User: The target is a DUF7079 domain-containing protein from Bacteroidota.

Target sequence: MIDHQDIEIRTPVWIALSEFYLDTELTNEDFDRIAAIFQNSGLTLKELKEIDLFEVFTFLQPNLLSIAGAWSGFEEEWLLAHCEKRYRRRKNILHRLNCKFWNIFFYWMRRNCWEQIEKRMSII

Starting minibinder: SEAERARKLRYLNRFFDRYEDELERGEGRLARKIEGFLNRDPELREYFEEIYRAWREYRRTGGSPESAERLLDAVDAWDERMNEKMRRMLQ

Here is the predicted structure of the unmutated complex.
């Protein structure tokens, strides 16, 4: 499939983005590590936010809606399979509208994560 | 199952221990999560207050079976209220 390179580049990005959807408090060291992963991907901040919104957000946001969500991480094989499924739908108009709609209501839950990343990536 | 209930109760204790710490310090991800929900949806306030009351009773009784059941029922009510959003989001 012509998408093998896209998925290879996205794989570490998907795993890093998933940490925004855990109940665990991310430290400055965590944000430094995640920012390095994003920088090494070669993707722009805009592209990373689109991957988050259209490939990760609707699948993992339910963890944050629970009272006591996952603390230590998502099972990797399960995570990557679901992110890839959404990657294949990333350009579908109905999927995109659904993601944007729910993001209006729930972006506040990961806004701080993006602010921390933006600080670290704006230096470049 | 009994093992799953025991794990859920341990998770809830860890959650509320951390949550109370964060409230006292005035900062933290769990405190921001709960405050954010309660400020945006007043209906959720009653659900959360019931969960918190049930957890304090569970703690006070040393984990009595009746208090454990009330706590788990209160958490299930919150999850059920959120479940419709979760299903629509996953479509």
């Amino acid at each position: 499939m012509i998408d093998h390179q896209d998925i290879e580049i996205r794989t570490p990005v998907w795993i890093a983005l998933s940490e925004f959807y855990l109940d665990t408090e991310l430290t400055n060291e965590d944000f430094d590590r995640i920012a390095a992963i994003f920088q090494n991907s070669g993707l722009t901040l805009k592209e990373l936010k689109e991957i988050d919104l259209f490939e990760v957000f609707t699948f993992l946001q339910p963890n944050l809606l629970s009272i006591a969500g996952a603390w230590s991480g998502f099972e990797e094989e399960w995570l990557l399979a679901h992110c890839e499924k959404r990657y294949r739908r990333r350009k579908n108009i109905l999927h995109r509208l659904n993601c944007k709609f729910w993001n209006i209501f729930f972006y506040w839950m990961r806004r701080n994560c993006w602010e921390q990343i933006e600080k670290r990536m704006s230096i470049i | 199952s009994e093992a799953e209930r025991a794990r859920k109760l341990r998770y809830l204790n860890r959650f509320f221990d951390r949550y109370e710490d964060e409230l006292e310090r005035g900062e933290g991800r769990l405190a921001r999560k709960i405050e954010g929900f309660l400020n945006r949806d007043p209906e959720l306030r009653e659900y959360f207050e019931e969960i918190y009351r049930a957890w304090r009773e569970y703690r006070r009784t040393g984990g009595s079976p009746e208090s454990a059941e009330r706590l788990l029922d209160a958490v299930d009510a919150w999850d059920e209220r959120m479940n419709e959003k979760m299903r629509r989001m996953l479509q």

Every structure and outcome here is a computed prediction, with no lab measurement behind it.

For the first round, what does F48→L in the binder's helix 3 do?

Model: It is expected to hurt. F48 rests against the target's I67, which leucine only grazes, so the larger ring probably fills this hydrophobic spot better. The starting design stays.

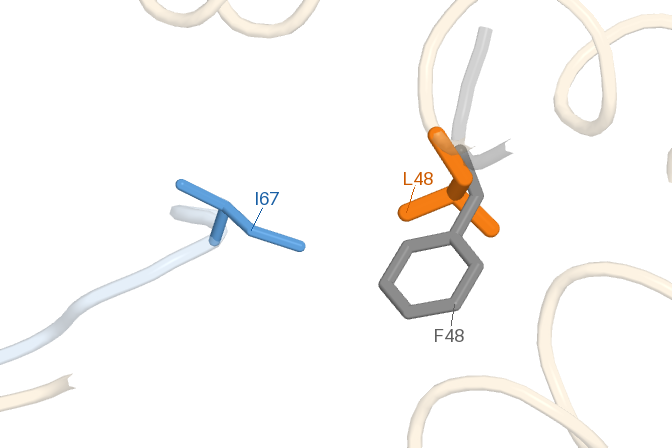
F48→L beside I67, with the old side chain gray, the new one orange and target residues blue. Throughout, dashed lines are the polar contacts of just the one model drawn; a bond that most other predictions lack is treated as absent in the text.

User: What about L12→A in helix 1 with M82→F in helix 4?

Model: The modelled interaction gets much weaker, and both are dropped. L12 skims the target's I67 and A68, and M82 lies against its L65. The variant has no reliable pose, leaving the cause unclear.

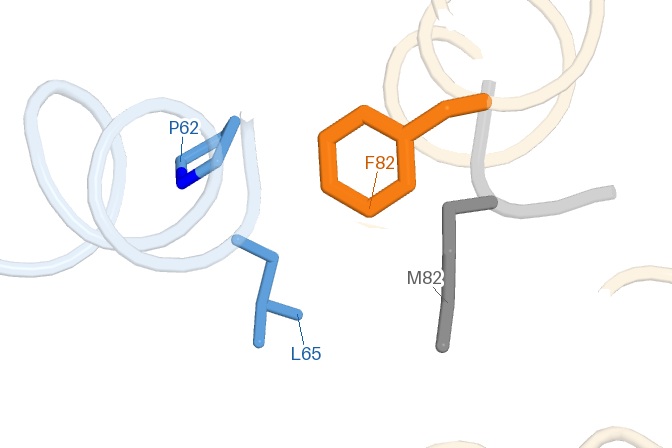
M82→F near the target's P62 and L65.

User: And F37→L in helix 2 with D79→Q in helix 4?

Model: The pair is predicted to strengthen binding and becomes the best design so far. Leucine keeps the ring's contacts with the target's W108 and M109 but loses L65. Glutamine hydrogen-bonds to the target's S66, which aspartate hardly reached. Either mutation could account for the gain.

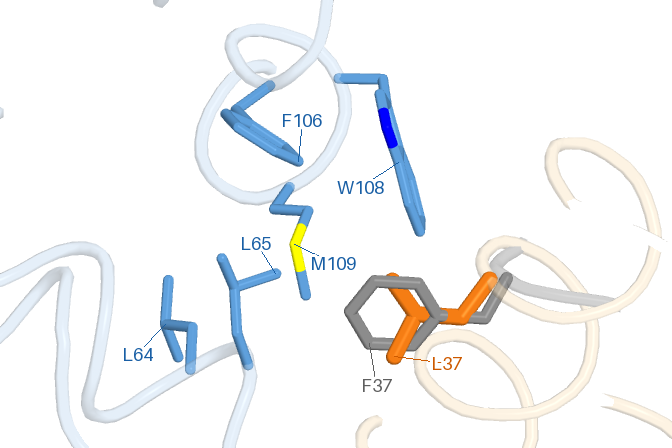
F37→L by the target's L65, W108 and M109.

User: Next is R29→Y, in helix 2.

Model: This is expected to help, and it is kept. Arginine hydrogen-bonds to the target backbone at F20, L22 and T24, whereas tyrosine lies along D23, T24 and E25. The binder's K33 also settles against D23, though Q79 loses its bond to S66. A broad ring may suit this loop better than a flexible chain.

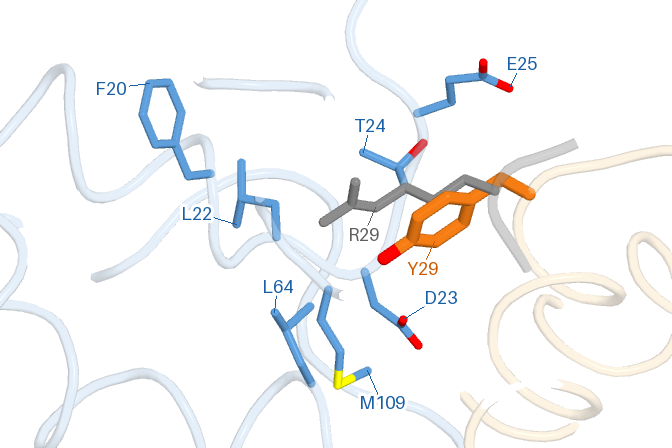
R29→Y along the target's D23, T24 and E25.

User: How do M86→V and L90→P fare, late in helix 4?

Model: The modelled interaction is essentially unchanged, so neither is adopted. Valine keeps methionine's contact with the target's W102 and trades L65 for F106. Proline gives up leucine's contact with W102, suggesting that it is dispensable.

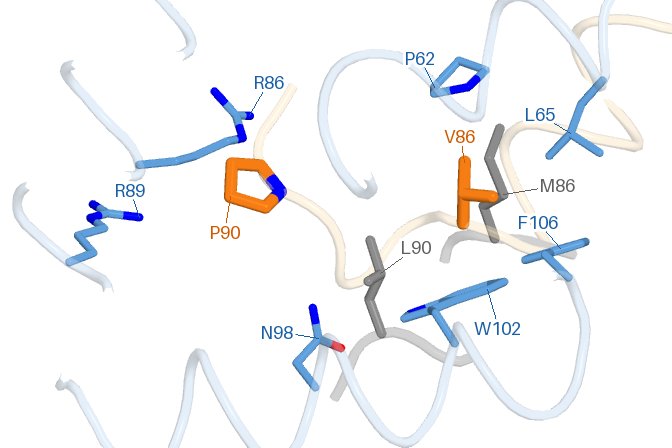
M86→V and L90→P with the target's L65, R86, R89, W102 and F106.

User: What happens with R40→N in helix 2?

Model: It is predicted to weaken binding and is set aside. Both side chains touch the target's W108, but arginine's long, flat-ended chain may cover the ring better. The binder's K33 also loses contact with the target's M109.

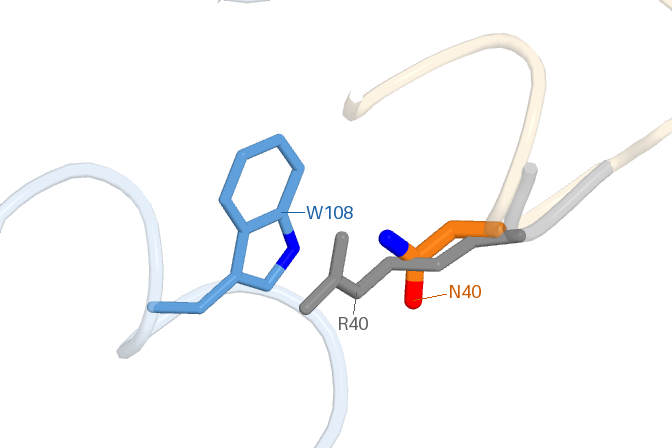
R40→N beside the target's W108.

User: Suppose Y29→L and I34→Q in helix 2 come with Q91→L at the tail.

Model: They are expected to hurt badly and are discarded. Y29 covers the target's D23 to E25, while I34 and Q91 only brush its I67 and N98. Losing the ring is a plausible cause, but without a dependable pose that remains a guess.

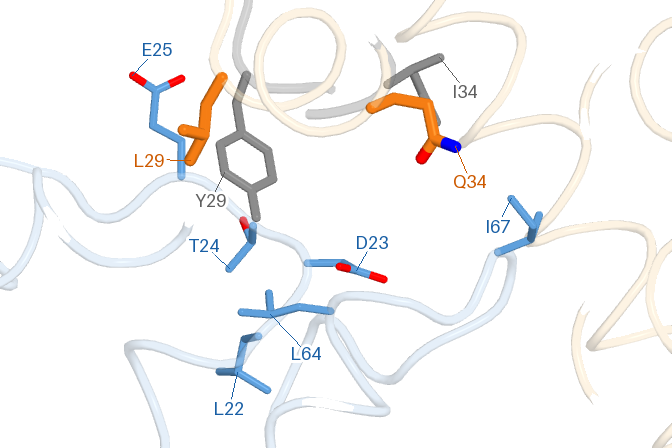
Y29→L and I34→Q near the target's D23, T24, E25 and I67.

User: What about F16→M, L37→Q and L90→K, in helices 1, 2 and 4?

Model: The modelled interaction gets far weaker, so none stays. Position 16 loses a faint contact with the target's I67, and position 90 leaves W102. Glutamine still meets the target's W108 and M109, though a polar amide may suit those greasy neighbors poorly.

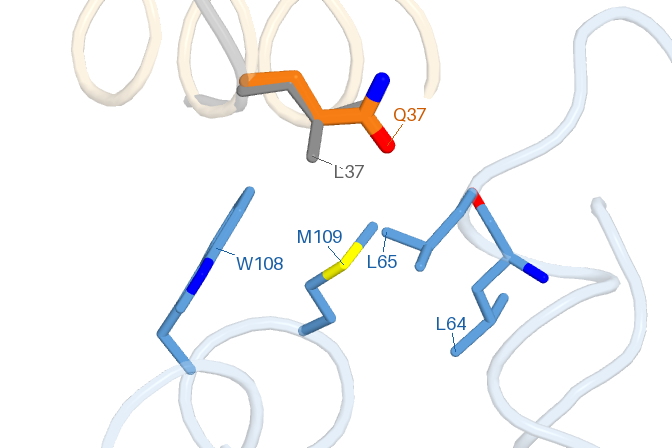
L37→Q facing the target's W108 and M109.

User: And Q91→Y alone?

Model: No real change is predicted, and Q91 remains. It scarcely reaches the target's N98, and tyrosine finds no lasting partner, so this terminal side chain seems to contribute little.

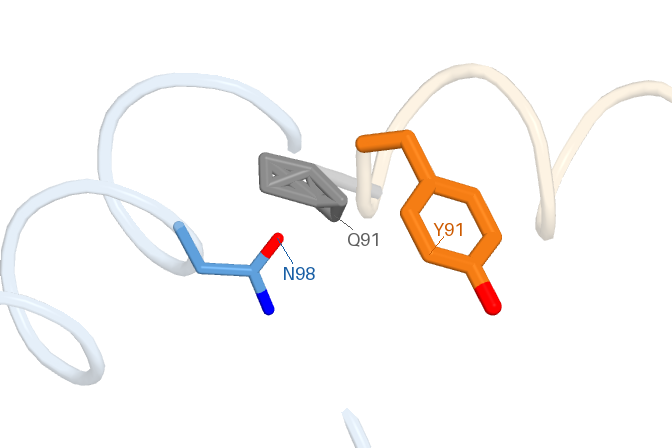
Q91→Y near the target's N98.

User: Now take R14→V and F15→I in helix 1, with K33→A in helix 2.

Model: The set is predicted to weaken binding sharply and is dropped. In the best design so far, R14 hydrogen-bonds to the target's D23 backbone and leans on W71, while F15 covers I67 and A68. K33 forms a salt bridge with D23 and bonds to the L64 and S66 backbone. The variant has no trustworthy pose, and the effects cannot be separated.

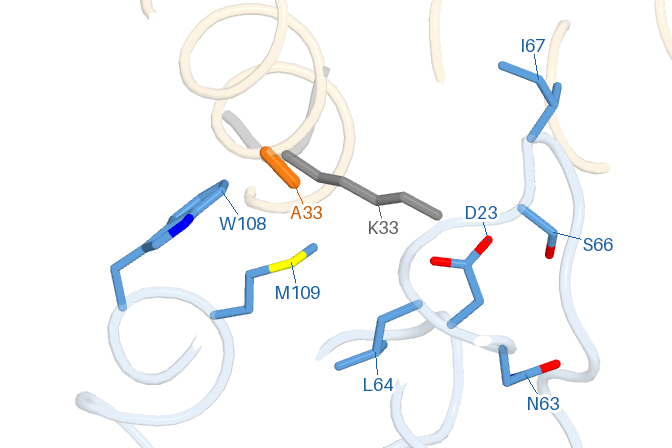
K33→A, laid onto the earlier design's pose, near the target's D23, L64 and S66.

User: What of R14→A and F15→L, with I51→A in helix 3?

Model: These are expected to hurt greatly, and none is kept. Leucine preserves F15's contacts with the target's I67 and A68, but A14 loses D23 and W71. The binder's A51 and F48 both lose their packing against I67, so several losses may add up.

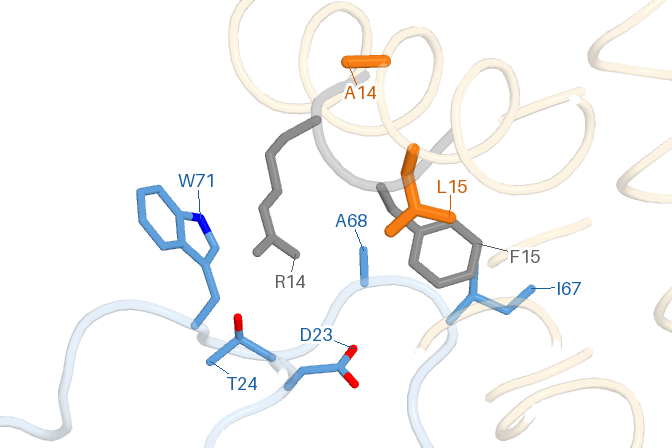
F15→L and R14→A with the target's D23, I67, A68 and W71.

User: What does R14→F do by itself?

Model: The modelled interaction gets weaker, so arginine stays. Phenylalanine cannot donate the hydrogen bond to the target's D23 backbone, and it does not hold on to W71 either. Arginine's reach and polar tip both appear useful.

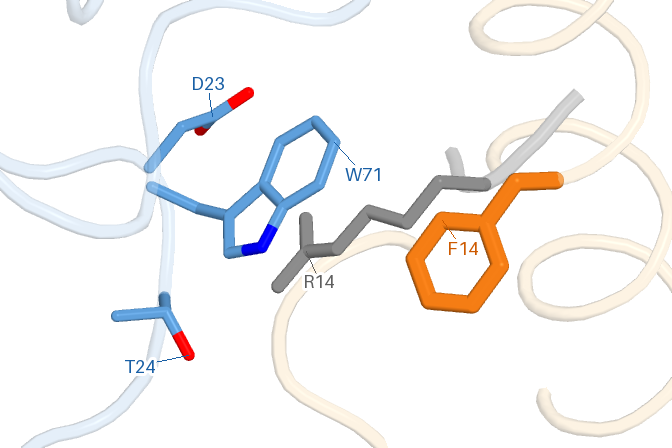
R14→F near the target's D23, T24 and W71.

User: How about L30→S in helix 2, with Q79→L and M86→F in helix 4?

Model: Predicted binding stays about level, and they are not adopted. Serine loses a marginal contact with the target's D23, leucine meets S66, and phenylalanine touches W102 and F106 while leaving L65. These positions look tolerant, though gains and losses could cancel.

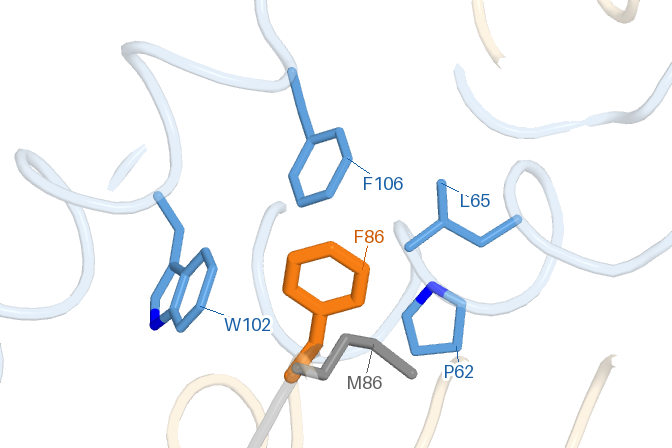
M86→F among the target's L65, W102 and F106.

User: And K33→M alone?

Model: It is predicted to weaken binding severely, so K33 stays. Methionine still touches the target's M109 but loses the D23 salt bridge and the bonds to the L64 and S66 backbone. With a similar chain length, what seems to be missing is lysine's charged amino group.

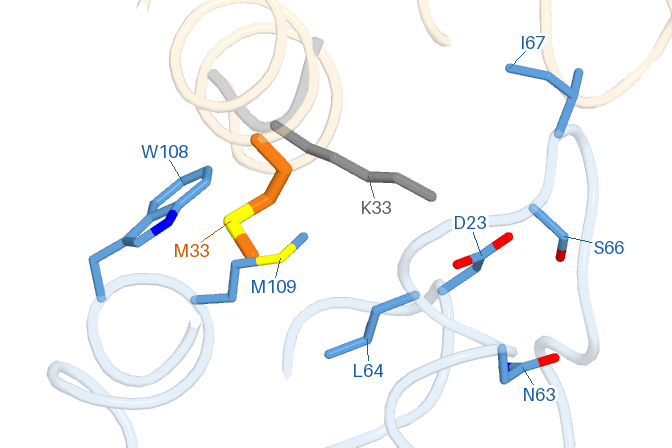
K33→M with the target's D23, L64, S66 and M109.

User: What does F15→H do in helix 1?

Model: It is expected to make little difference, and F15 remains. Histidine keeps the target's A68 but loses I67. The binder's F16 picks up I67 and its Y11 bonds to the target's G69 backbone, perhaps compensating.

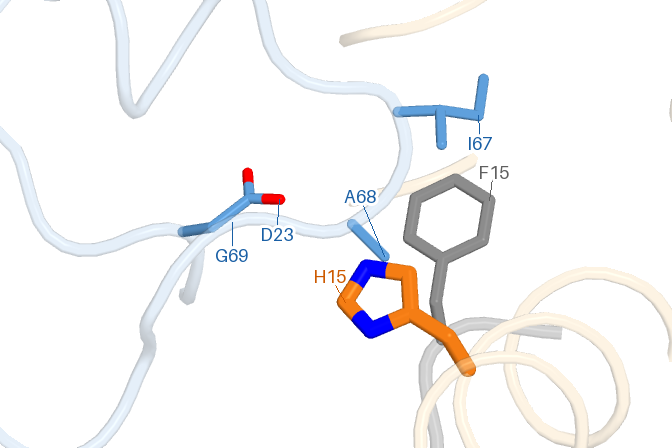
F15→H near the target's I67, A68 and G69.

User: Next come R14→S in helix 1, and M82→A and M89→Q in helix 4.

Model: The modelled interaction gets much weaker, and all are dropped. Serine loses the target's D23 and W71, and alanine hardly reaches L65. Position 89 shifts from the target's F101, F105 and F106 to N98 and W102. Lost hydrophobic packing may compound the loss of R14.

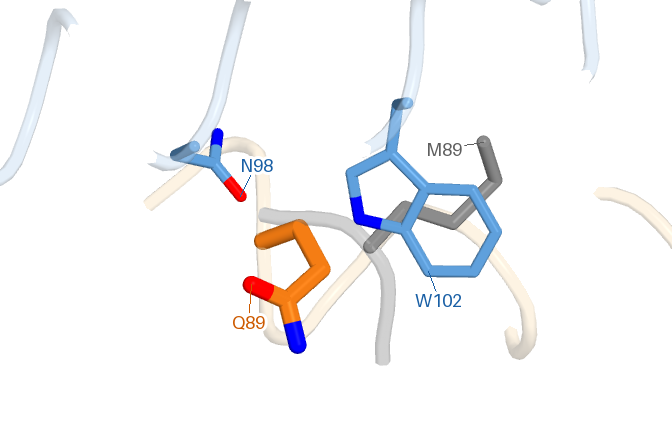
M89→Q by the target's N98 and W102, with the old binder laid onto the new pose.

User: What about L30→Y and L37→F in helix 2, with M86→R in helix 4?

Model: Together they are expected to help, giving a new best design so far. Where L30 only skimmed the target's D23, tyrosine hydrogen-bonds to the I67 backbone. F37 regains the target's L65 alongside W108 and M109, and position 86 moves from L65 and W102 to P62. No single mutation can be credited.

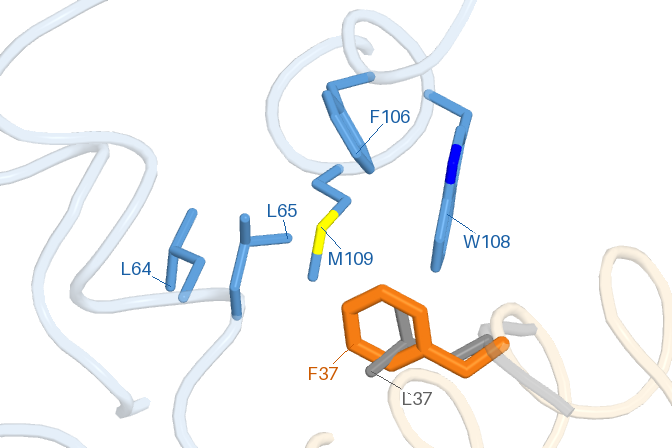
L37→F with the target's L65, W108 and M109.

User: And G36→S in helix 2?

Model: It is predicted to weaken binding, so glycine stays. Serine adds contact with the target's W108, which glycine hardly touches. Helix 4's contacts rearrange, with the binder's K85 leaving the target's W102 and F106, but the contacts do not clearly explain the decline.

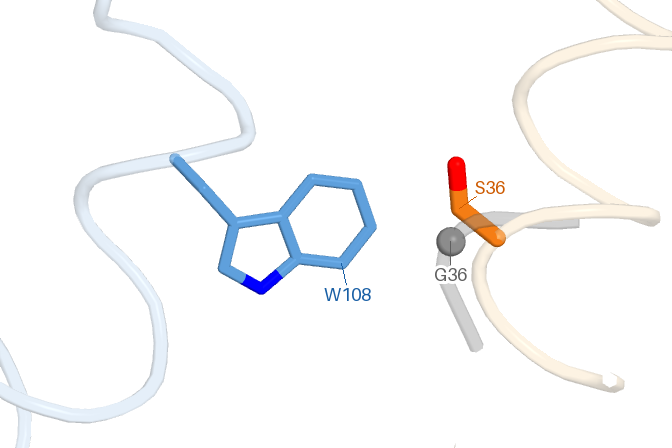
G36→S beside the target's W108.

User: What happens with K33→M and R40→F in helix 2, plus M89→S in helix 4?

Model: They are expected to hurt heavily and are discarded. No credible pose emerges. R40 had rested on the target's W108, and M89 on a patch including P62, L65, W102 and F106. K33→M was very costly alone, so it may be enough to explain this.

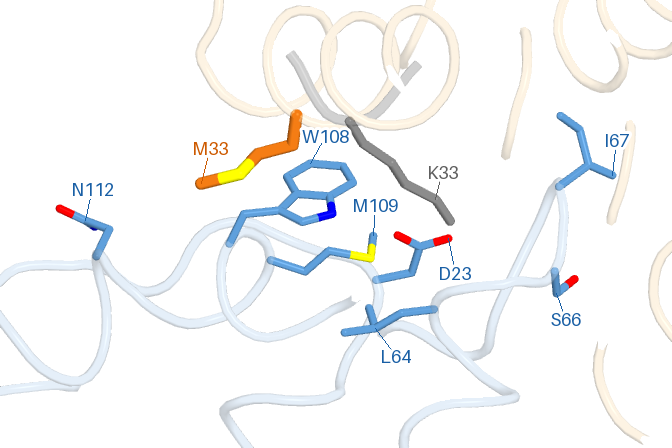
K33→M, laid onto the earlier design's pose, near the target's D23, L64, S66 and M109.

User: Which design is best overall?

Model: The one from round 17, carrying R29→Y, L30→Y, D79→Q and M86→R, with F37 restored. Its modelled interaction is much stronger than the starting design's, and its interface is predicted with confidence.

Final sequence: SEAERARKLRYLNRFFDRYEDELERGEGYYARKIEGFLNRDPELREYFEEIYRAWREYRRTGGSPESAERLLDAVDAWQERMNEKRRRMLQ

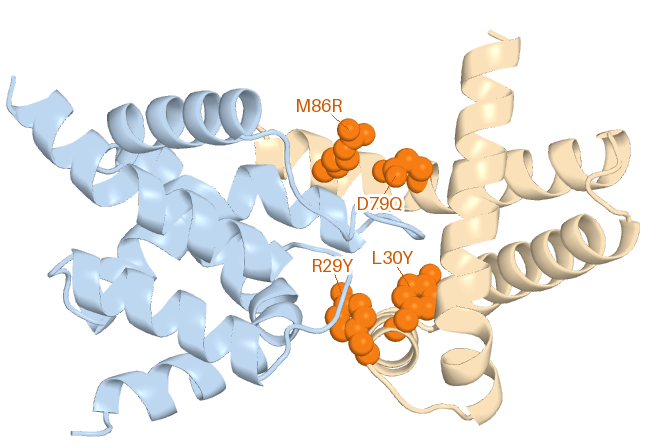
The final complex, with the target pale blue, the binder pale orange and side chains that differ from the start as orange spheres.

User: So what does this target want from a binder?

Model: Most clearly, the predictions favor lysine at binder position 33, pairing with the target's D23 and bonding to its L64 and S66 backbone. They also favor tyrosine at 29 along the target's D23 to E25, phenylalanine at 48 against I67, and arginine at 40 over W108. Arginine is preferred to phenylalanine at 14, although R14 makes no clear contact in the final model.

Evidence from combined mutations is less certain. It favors tyrosine at 30, a hydrophobic residue at 37 against the target's W108 and M109, and the binder's I51, M82 and M89 against the target's I67, L65 and aromatic patch around F106, respectively. Binder positions 15, 86 and 91 appear more forgiving.

The predictions argue against removing the charge at 33, shrinking the side chains at 40 or 48, or putting serine in place of the binder's G36.